# Mutational analysis of a minibinder against Receptor transporter protein 3

The starting design is a helical minibinder of 63 residues, modelled against Receptor transporter protein 3 from Pelodiscus sinensis, possibly a single domain of it. Every structure and binding outcome here is computed, not measured.

Target sequence: ENMETWQRMFAQKMAWEKPRDKWSLTPEDNLSPRNLEPGWQLYQQGKAFARFECSGCSRRWPSAQVVLLFQMHLAQRQGRVKMRLFGQTCKKCWAARFEKPVFTQEAMERILDNLVRKILQKCYRESLAKPKFSEPLVEEEVEGPHDTARCEACAL

Starting design: QLTMEEILKKFFEFMKGNDEYFLNYEEMEEFLEDIEDKEELLEFLRQFFDSEEEYEEFLRQLQ

Co-folded model of the target and the binder:
Amino acid sequence: ENMETWQRMFAQKMAWEKPRDKWSLTPEDNLSPRNLEPGWQLYQQGKAFARFECSGCSRRWPSAQVVLLFQMHLAQRQGRVKMRLFGQTCKKCWAARFEKPVFTQEAMERILDNLVRKILQKCYRESLAKPKFSEPLVEEEVEGPHDTARCEACAL
Amino acid sequence: QLTMEEILKKFFEFMKGNDEYFLNYEEMEEFLEDIEDKEELLEFLRQFFDSEEEYEEFLRQLQ
């Protein structure tokens, strides 16, 4: 669940799908939908599952509406993905601090499977034979009940 | 009245035909320790519904 684990899992999944291309994943804490470079593609997930722990009061909570933002690009057999994980505030404490999400290996697998599928669709123009979980599209809002007051991504 | 575990089991039964949010039951059961009461559990489960109408239908089945 550290960044090295994300990077290794992603590289392995892409090596399976496109063994002749090199793909890397890098964290970018300042990633935004509005700073997309020419040739890059934007992709957002808004229904990832993770847990949080308040650094102030130790309250823990799970969330099924965790947001991740990706920007991705393929050129000259070199694929690059930039990733940002968005936080949430504790509903019992002072609301100014965004806690970081903690993912299980299963959640990381689902997130990366969805990312790989999007890469195949957008960078390679392929369709999957079977759909995965429904996921939020690269749109501004997550459908359904959502607590926007505690959501870091919703401030963008 | 139903326990938190019973509520979680009914949630998975309600969602059984819906592959949009396939989640591992054991994975979610681990988080029951992080949830203080049934109201908090229901608030968490609400996040898996696409509409308020579906969520309210689930709540009715708990009655």

The binder sits mainly on its second and third helices. Its Phe31 and Phe44 both rest on the target's Phe49 and Pro62, while its Gln47 hydrogen-bonds to the target's Ser63, Ala64 and Gln65. Acidic binder residues pair with basic target residues: Glu27 with Arg110, Asp34 with Arg51 and Arg60, Glu36 with Lys92, Glu40 with Arg59, Glu43 with Lys91, and Asp50 with Lys47.

Each round mutates the binder and compares the result with the incumbent, the best design so far.

## 1. p.Asp34Asn

The p.Asp34Asn variant ranks worse than the starting design. Asp34, on helix 2, forms salt bridges with the target's Arg51 and Arg60. Asparagine keeps the shape but drops the charge. The variant has no reliable pose, so whether charge or local fit is responsible remains open.

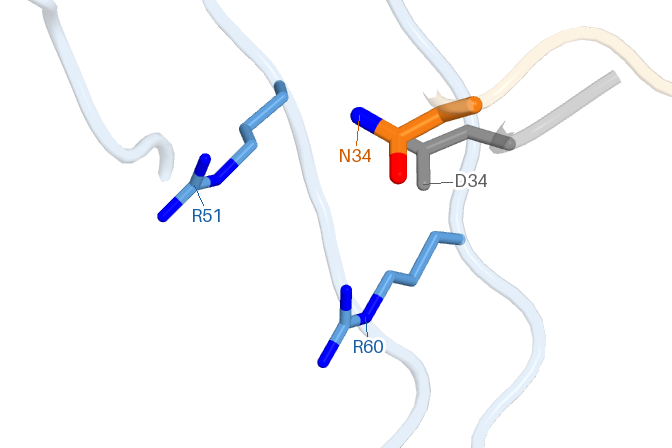
Binder p.Asp34Asn beside target Arg51 and Arg60, with the old side chain gray, the new one orange and target residues blue. Only one of the repeated predictions is pictured each time, with dashes for its possible hydrogen bonds; the text follows the consensus of the predictions, so the two can differ.

## 2. p.Asp34Ser/p.Asp50Leu/p.Glu52Leu

With p.Asp34Ser/p.Asp50Leu/p.Glu52Leu, predicted binding is much weaker. Three acids disappear: Asp34 from the target's arginines, Asp50 from its Lys47, and Glu52 from the fringe of its Pro145. No dependable pose emerges, and the damage cannot be assigned to one mutation.

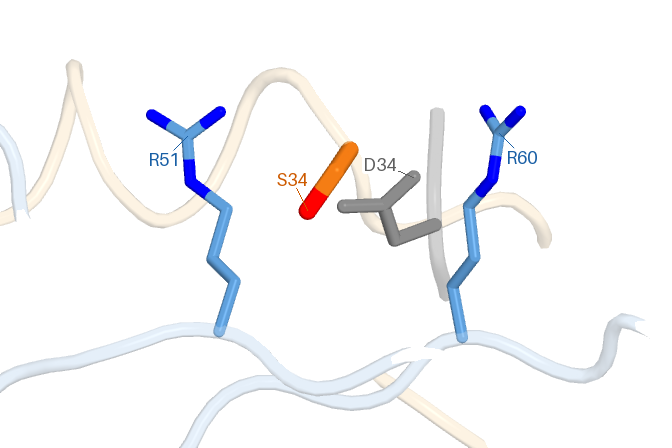
Binder p.Asp34Ser with target Arg51 and Arg60.

## 3. p.Arg46His

The p.Arg46His mutation leaves the ranking essentially unchanged and is not kept. Both side chains lie against the target's Pro145 from helix 3, suggesting that this contact needs neither arginine's length nor its charge.

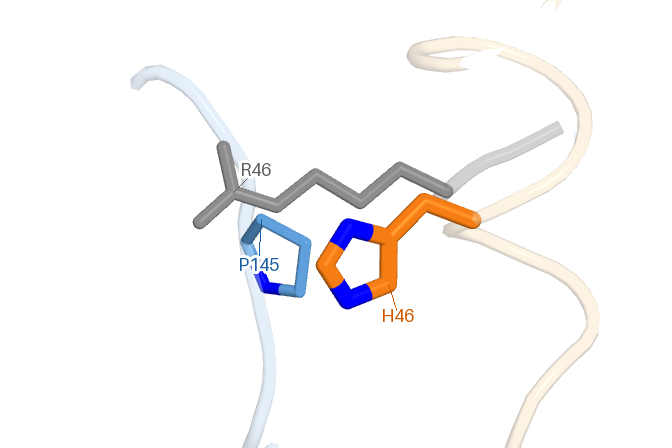
Binder p.Arg46His with target Pro145.

## 4. p.Asp34Glu

The p.Asp34Glu variant underperforms in silico. Glutamate retains the charge that pairs with the target's Arg51 and Arg60 but adds a methylene group, and the complex can no longer be placed with confidence. Negative charge alone evidently does not suffice, and side-chain size may matter.

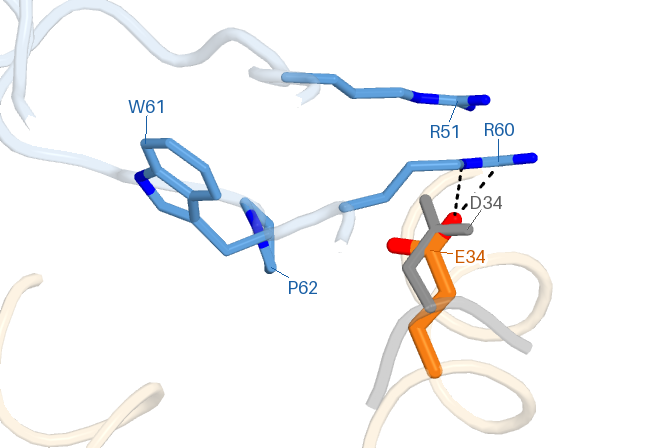
Binder p.Asp34Glu with target Arg51, Arg60, Trp61 and Pro62.

## 5. p.Gln47Arg

Predicted binding weakens with p.Gln47Arg. The binder's Gln47 hydrogen-bonds to the target's Ser63 and Ala64 backbone, and reaches its Gln65 through the main chain. Arginine is longer and its side chain only donates hydrogen bonds, so it plausibly cannot reproduce this network. The variant yields no trustworthy pose to confirm this.

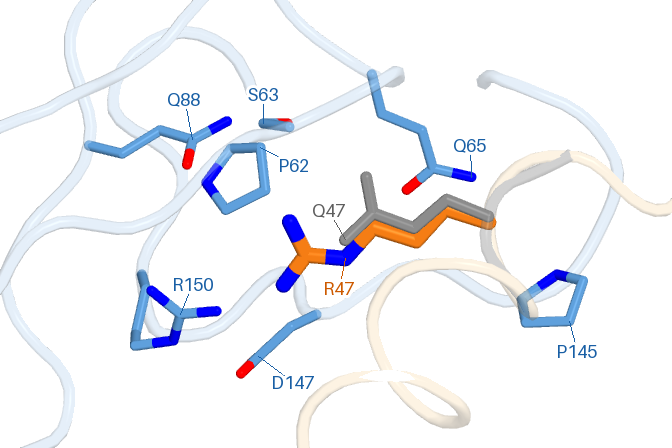
Binder p.Gln47Arg, laid onto the earlier design's pose, near target residues including Pro62, Ser63 and Gln65.

## 6. p.Phe48Ile

The p.Phe48Ile variant ranks far better and becomes the incumbent. Phe48, on helix 3, leans on the target's Ala64, whereas Ile48 contacts the target's Phe49. The binder's Phe44 and Gln47 now cover Ala64, and the backbone of the binder's own Phe49 hydrogen-bonds to target Lys47. The smaller, branched side chain appears to let the helix seat more closely, outweighing a lost salt bridge from Glu43 to target Lys91.

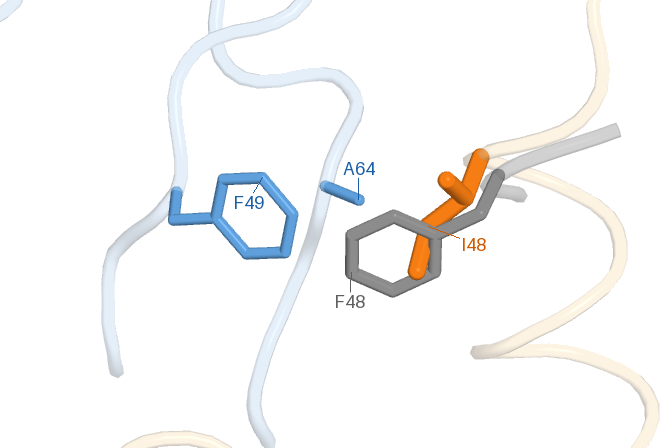
Binder p.Phe48Ile with target Phe49 and Ala64.

## 7. p.Phe22Gly

With p.Phe22Gly, the ranking holds roughly level and the incumbent stays. Phe22, in the loop before helix 2, rests on the target's Arg110, while glycine only grazes Arg110 and Phe133. The binder's Gln47 also loses its packing on target Ala64. The ring seems dispensable in this background.

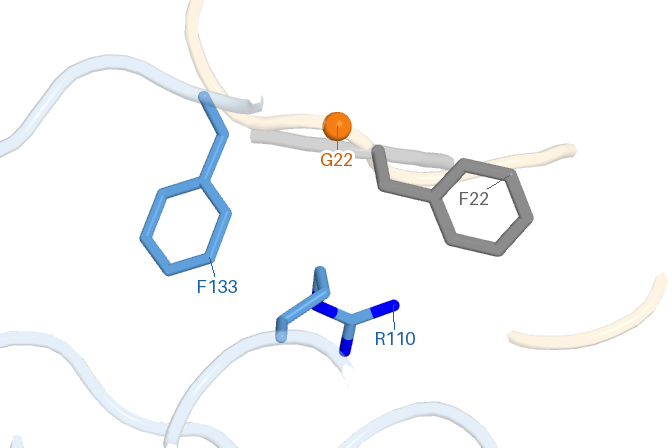
Binder p.Phe22Gly with target Arg110 and Phe133.

## 8. p.Leu32Gln

The p.Leu32Gln variant ranks worse. Neither residue makes steady contact with the target. Elsewhere, the binder's Glu27 and Phe31 gain packing on target Glu106 and Ala50, respectively, and its Glu36 loses the bridge to target Lys92. These shifts offer no clear explanation, though a polar residue here may disturb the binder's own packing.

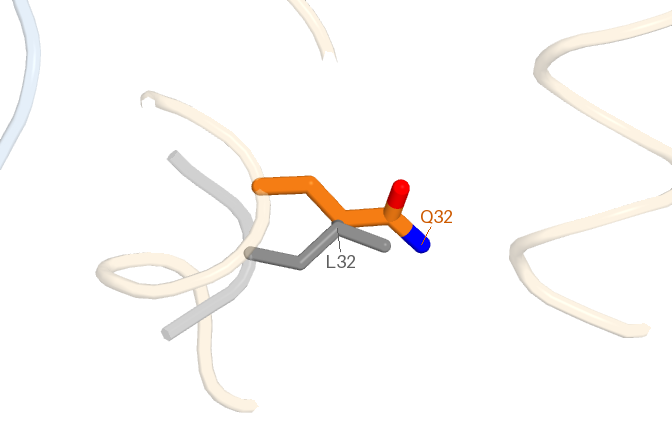
Binder p.Leu32Gln, with no target residue close enough to be drawn.

## 9. p.Phe31His/p.Ile35Leu/p.Arg46Asn

The combination p.Phe31His/p.Ile35Leu/p.Arg46Asn gives weaker predicted binding. His31 keeps the target's Arg51 and Pro62 but loses its Phe49. Leu35 meets target Pro62 as isoleucine does, and Asn46 touches target Pro145, which Arg46 no longer steadily reaches. The smaller, more polar ring at 31 is a plausible cause, but it is not tested alone.

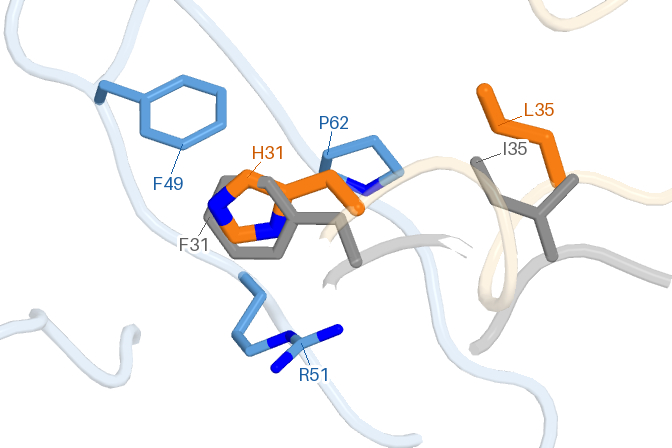
Binder p.Phe31His and p.Ile35Leu with target Phe49, Arg51 and Pro62.

## 10. p.Tyr21Phe/p.Glu30Ile/p.Asp34Ala

The p.Tyr21Phe/p.Glu30Ile/p.Asp34Ala variant outperforms the incumbent in silico and replaces it. Position 21 has no steady target contact before or after. Glu30 only brushes the target's Arg51, whereas Ile30 lies against Arg51 and Thr104. Ala34 gives up the salt bridge to Arg51 but stays on the target's Arg60 and Trp61.

The binder's Phe22 gains target Phe49 and its Phe31 gains target Ala50 and Thr104, while Glu36 loses its bridge to target Lys92. Broader nonpolar packing may compensate for the lost ion pairs. No single mutation can be credited, but an acid at 34 is evidently not essential.

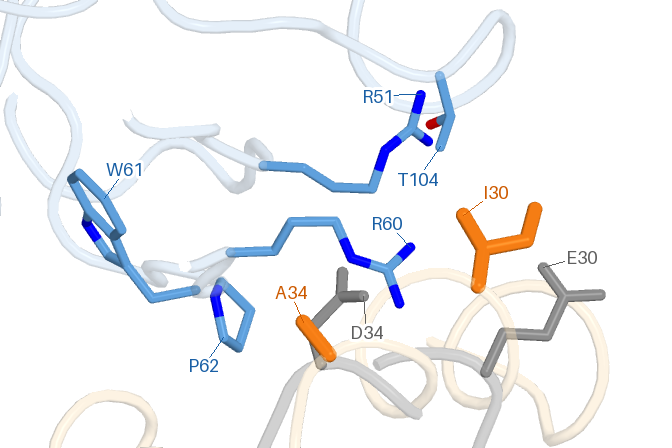
Binder p.Asp34Ala and p.Glu30Ile with target Arg51, Arg60, Trp61, Pro62 and Thr104.

## 11. p.Leu23Val

Predicted binding falls sharply with p.Leu23Val. Both residues touch the target's Phe49 from the loop, but three other contacts go: binder Phe22 with target Phe49, binder Ile30 with target Arg51, and binder Glu43 with target Lys91. With these neighbours, the shorter, beta-branched valine may shift the loop and loosen the surrounding interface.

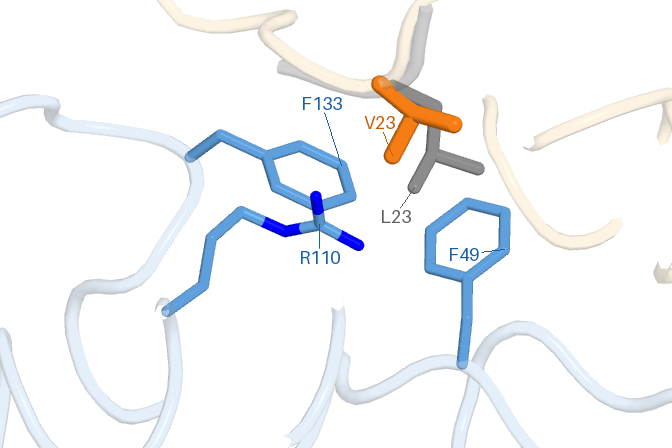
Binder p.Leu23Val with target Phe49, Arg110 and Phe133, the old binder laid onto the new pose.

## 12. p.Phe22Gly

Applied to the present incumbent, p.Phe22Gly ranks worse. Phe22 now covers the target's Phe49 as well as Arg110, and glycine retains only a glancing contact with Arg110. The ring has more to lose than in round 7, which may explain the different outcome.

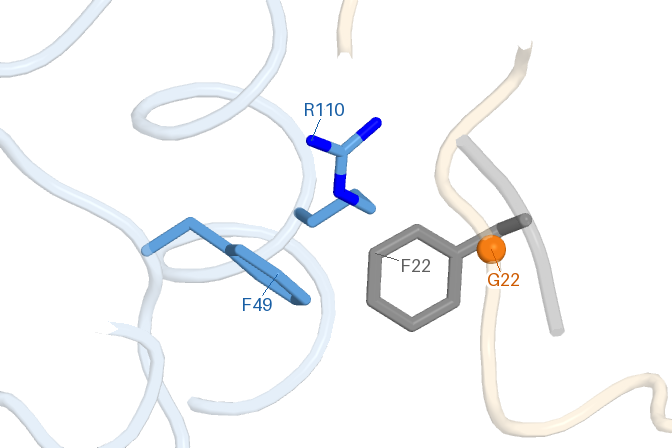
Binder p.Phe22Gly with target Phe49 and Arg110.

## 13. p.Phe31Tyr

The p.Phe31Tyr mutation strengthens predicted binding and is carried forward. Tyrosine keeps the ring against the target's Phe49, Ala50, Arg51 and Pro62, and loses Thr104. A hydroxyl could suit the polar edge of this patch, but no new hydrogen bond appears, so the contacts leave the gain unexplained.

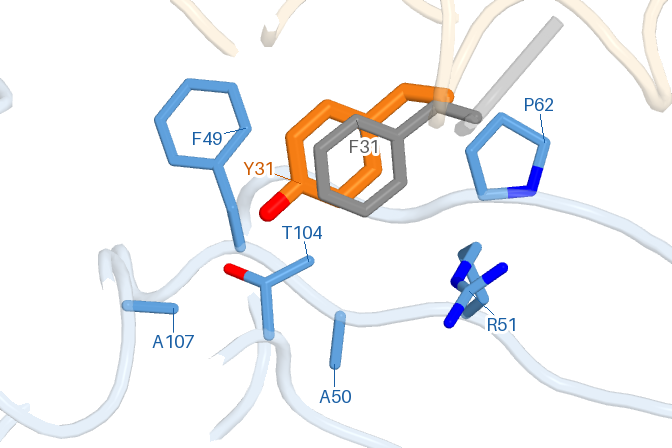
Binder p.Phe31Tyr with target Phe49, Ala50, Arg51, Pro62, Thr104 and Ala107.

## 14. p.Leu23Phe/p.Ile30Leu/p.Gln47Ala

The p.Leu23Phe/p.Ile30Leu/p.Gln47Ala variant ranks far worse. Phe23 loses the target's Phe49, and Leu30 scarcely reaches its Arg51 and Thr104. Ala47 still sits on the target's Ala64 and Gln65 but makes none of glutamine's hydrogen bonds to Lys47, Ser63 and Ala64. All three sites lose contact, so each may contribute.

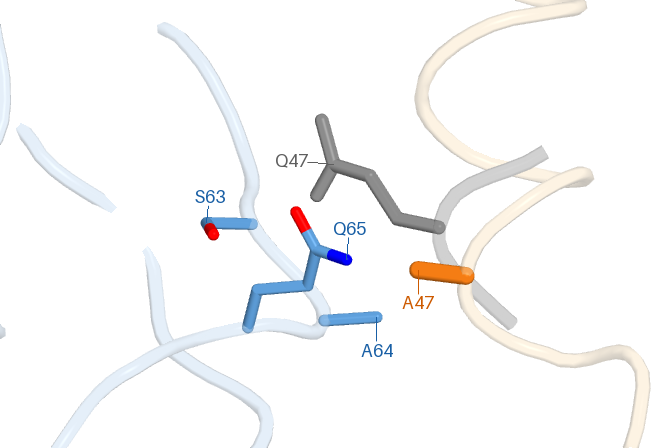
Binder p.Gln47Ala with target Ser63, Ala64 and Gln65.

## 15. p.Phe22Gly/p.Ile30Val/p.Glu56Gln

With p.Phe22Gly/p.Ile30Val/p.Glu56Gln, predicted binding is about the same and the incumbent stands. Phe22, by now resting on the target's Phe133 and Ser134, gives way to a glycine whose backbone hydrogen-bonds to target Arg110. Val30 keeps target Arg51 but loses Thr104, and position 56 remains out of steady contact. The binder's Leu23 gains target Arg110, and its Glu27 no longer sits near the like-charged target Glu106. Gains and losses may cancel.

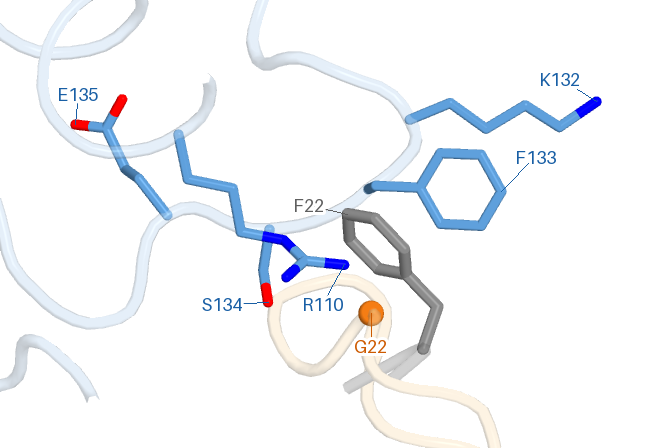
Binder p.Phe22Gly with target Arg110, Lys132, Phe133, Ser134 and Glu135.

## 16. p.Tyr31Phe/p.Ala34Glu/p.Ile35Leu

The p.Tyr31Phe/p.Ala34Glu/p.Ile35Leu variant underperforms by a wide margin in silico. Glu34 forms a salt bridge with the target's Arg51, but the binder's Ile30 loses that arginine and Phe31 loses the target's Phe49 and Ala50. Leu35 stays on target Pro62. The new ion pair may come at the expense of packing, although the variant also undoes the gain of round 13.

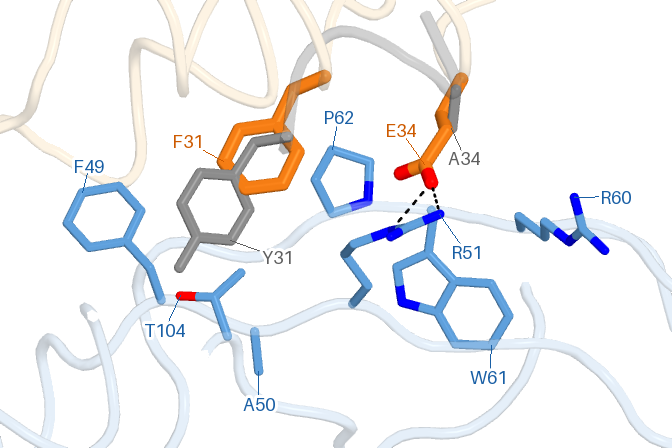
Binder p.Tyr31Phe and p.Ala34Glu with target residues including Phe49, Ala50, Arg51, Arg60 and Pro62.

## 17. p.Glu20Gln/p.Phe22Gly/p.Leu23Val

The p.Glu20Gln/p.Phe22Gly/p.Leu23Val variant ranks better and takes over as incumbent. Gln20 gives up a salt bridge to the target's Lys130. Gly22 trades packing on target Phe133 and Ser134 for a backbone hydrogen bond to Arg110, and Val23 stays on target Phe49.

Neither of the last two mutations helps alone in earlier backgrounds. Removing the bulky ring at 22 may let the loop accommodate valine, but Gln20 or the intervening change to Tyr31 could also matter.

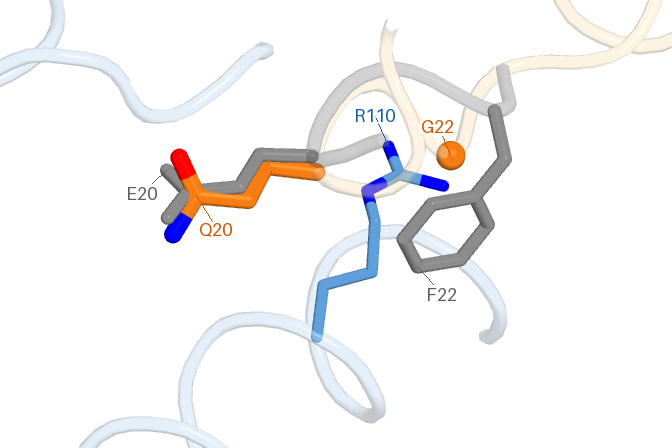
Binder p.Phe22Gly and p.Glu20Gln with target Arg110, the old binder laid onto the new pose.

## 18. p.Tyr31Arg/p.Gln47Ile/p.Asp50Glu

Predicted binding is far weaker with p.Tyr31Arg/p.Gln47Ile/p.Asp50Glu, and no reliable pose remains. Arg31 puts a positive charge where the ring meets the target's Phe49 and Arg51, and Ile47 lacks the amide that bonds to the target's Ser63 and Ala64. Asp50 only skims target Lys47 and Glu143, making the first two mutations the likelier causes.

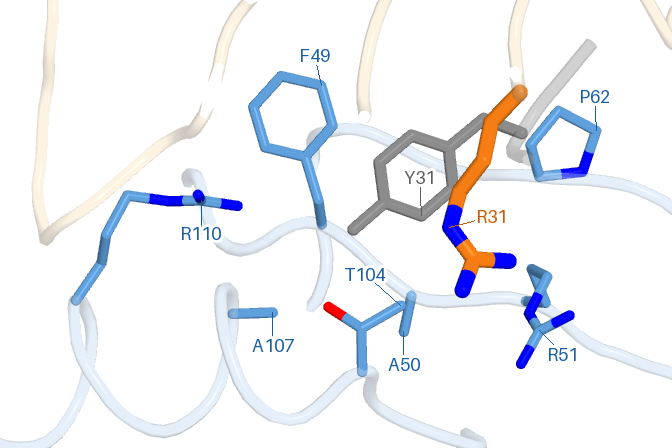
Binder p.Tyr31Arg, laid onto the earlier design's pose, near target residues including Phe49, Arg51, Pro62 and Arg110.

## 19. p.Gly22Val

The p.Gly22Val variant ranks on a par with the incumbent and is not adopted. Valine exchanges the backbone hydrogen bond to the target's Arg110 for packing on Arg110 and Phe133, and the binder's Tyr31 gains target Thr104. The two arrangements appear about equally acceptable.

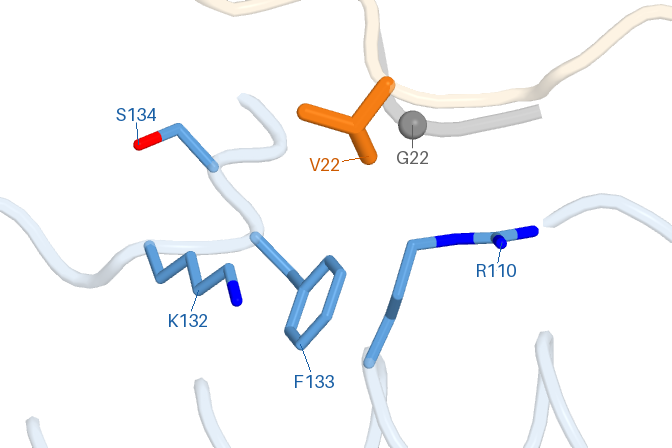
Binder p.Gly22Val with target Arg110, Lys132, Phe133 and Ser134.

## The best design

The best design is the incumbent from round 17, carrying p.Glu20Gln/p.Tyr21Phe/p.Phe22Gly/p.Leu23Val/p.Glu30Ile/p.Phe31Tyr/p.Asp34Ala/p.Phe48Ile. It ranks far better than the start, and its interface is predicted with confidence.

Final design: QLTMEEILKKFFEFMKGNDQFGVNYEEMEIYLEAIEDKEELLEFLRQIFDSEEEYEEFLRQLQ

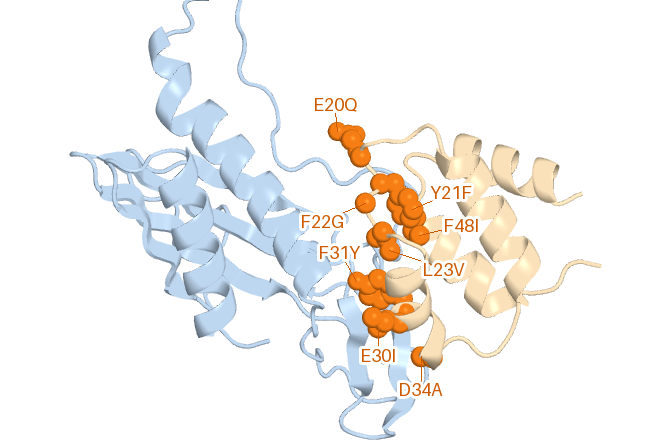
The whole final complex, with the target pale blue, the binder pale orange and side chains that differ from the start as orange spheres.

## What the target wants from a binder

The predictions favor nonpolar coverage of the target's Phe49, Ala50, Arg51 and Pro62. On the binder, this means an aromatic ring at 31, preferably tyrosine, supported by Phe44, Ile35 and a compact isoleucine at 48. Ile30 and Ala34, introduced together, lie against the target's Arg51 and Arg60, so these arginines need not be met with acids.

The favored polar anchor is the binder's Gln47, bonded to the target's Ser63 and Ala64, with nearby backbone hydrogen bonds to target Lys47. Binder Glu27 and Glu43 retain salt bridges to target Arg110 and Lys91, though neither is tested by mutation. Binder position 46 tolerates histidine. Positions 22 and 23 are best chosen together, since Val23 fares badly beside Phe22 but is accepted beside glycine or valine.

The predictions disfavor glutamine at binder position 32 and asparagine or glutamate at 34. Every variant that replaces Gln47, or puts histidine or arginine at 31, also ranks worse, although most of these carry other mutations too.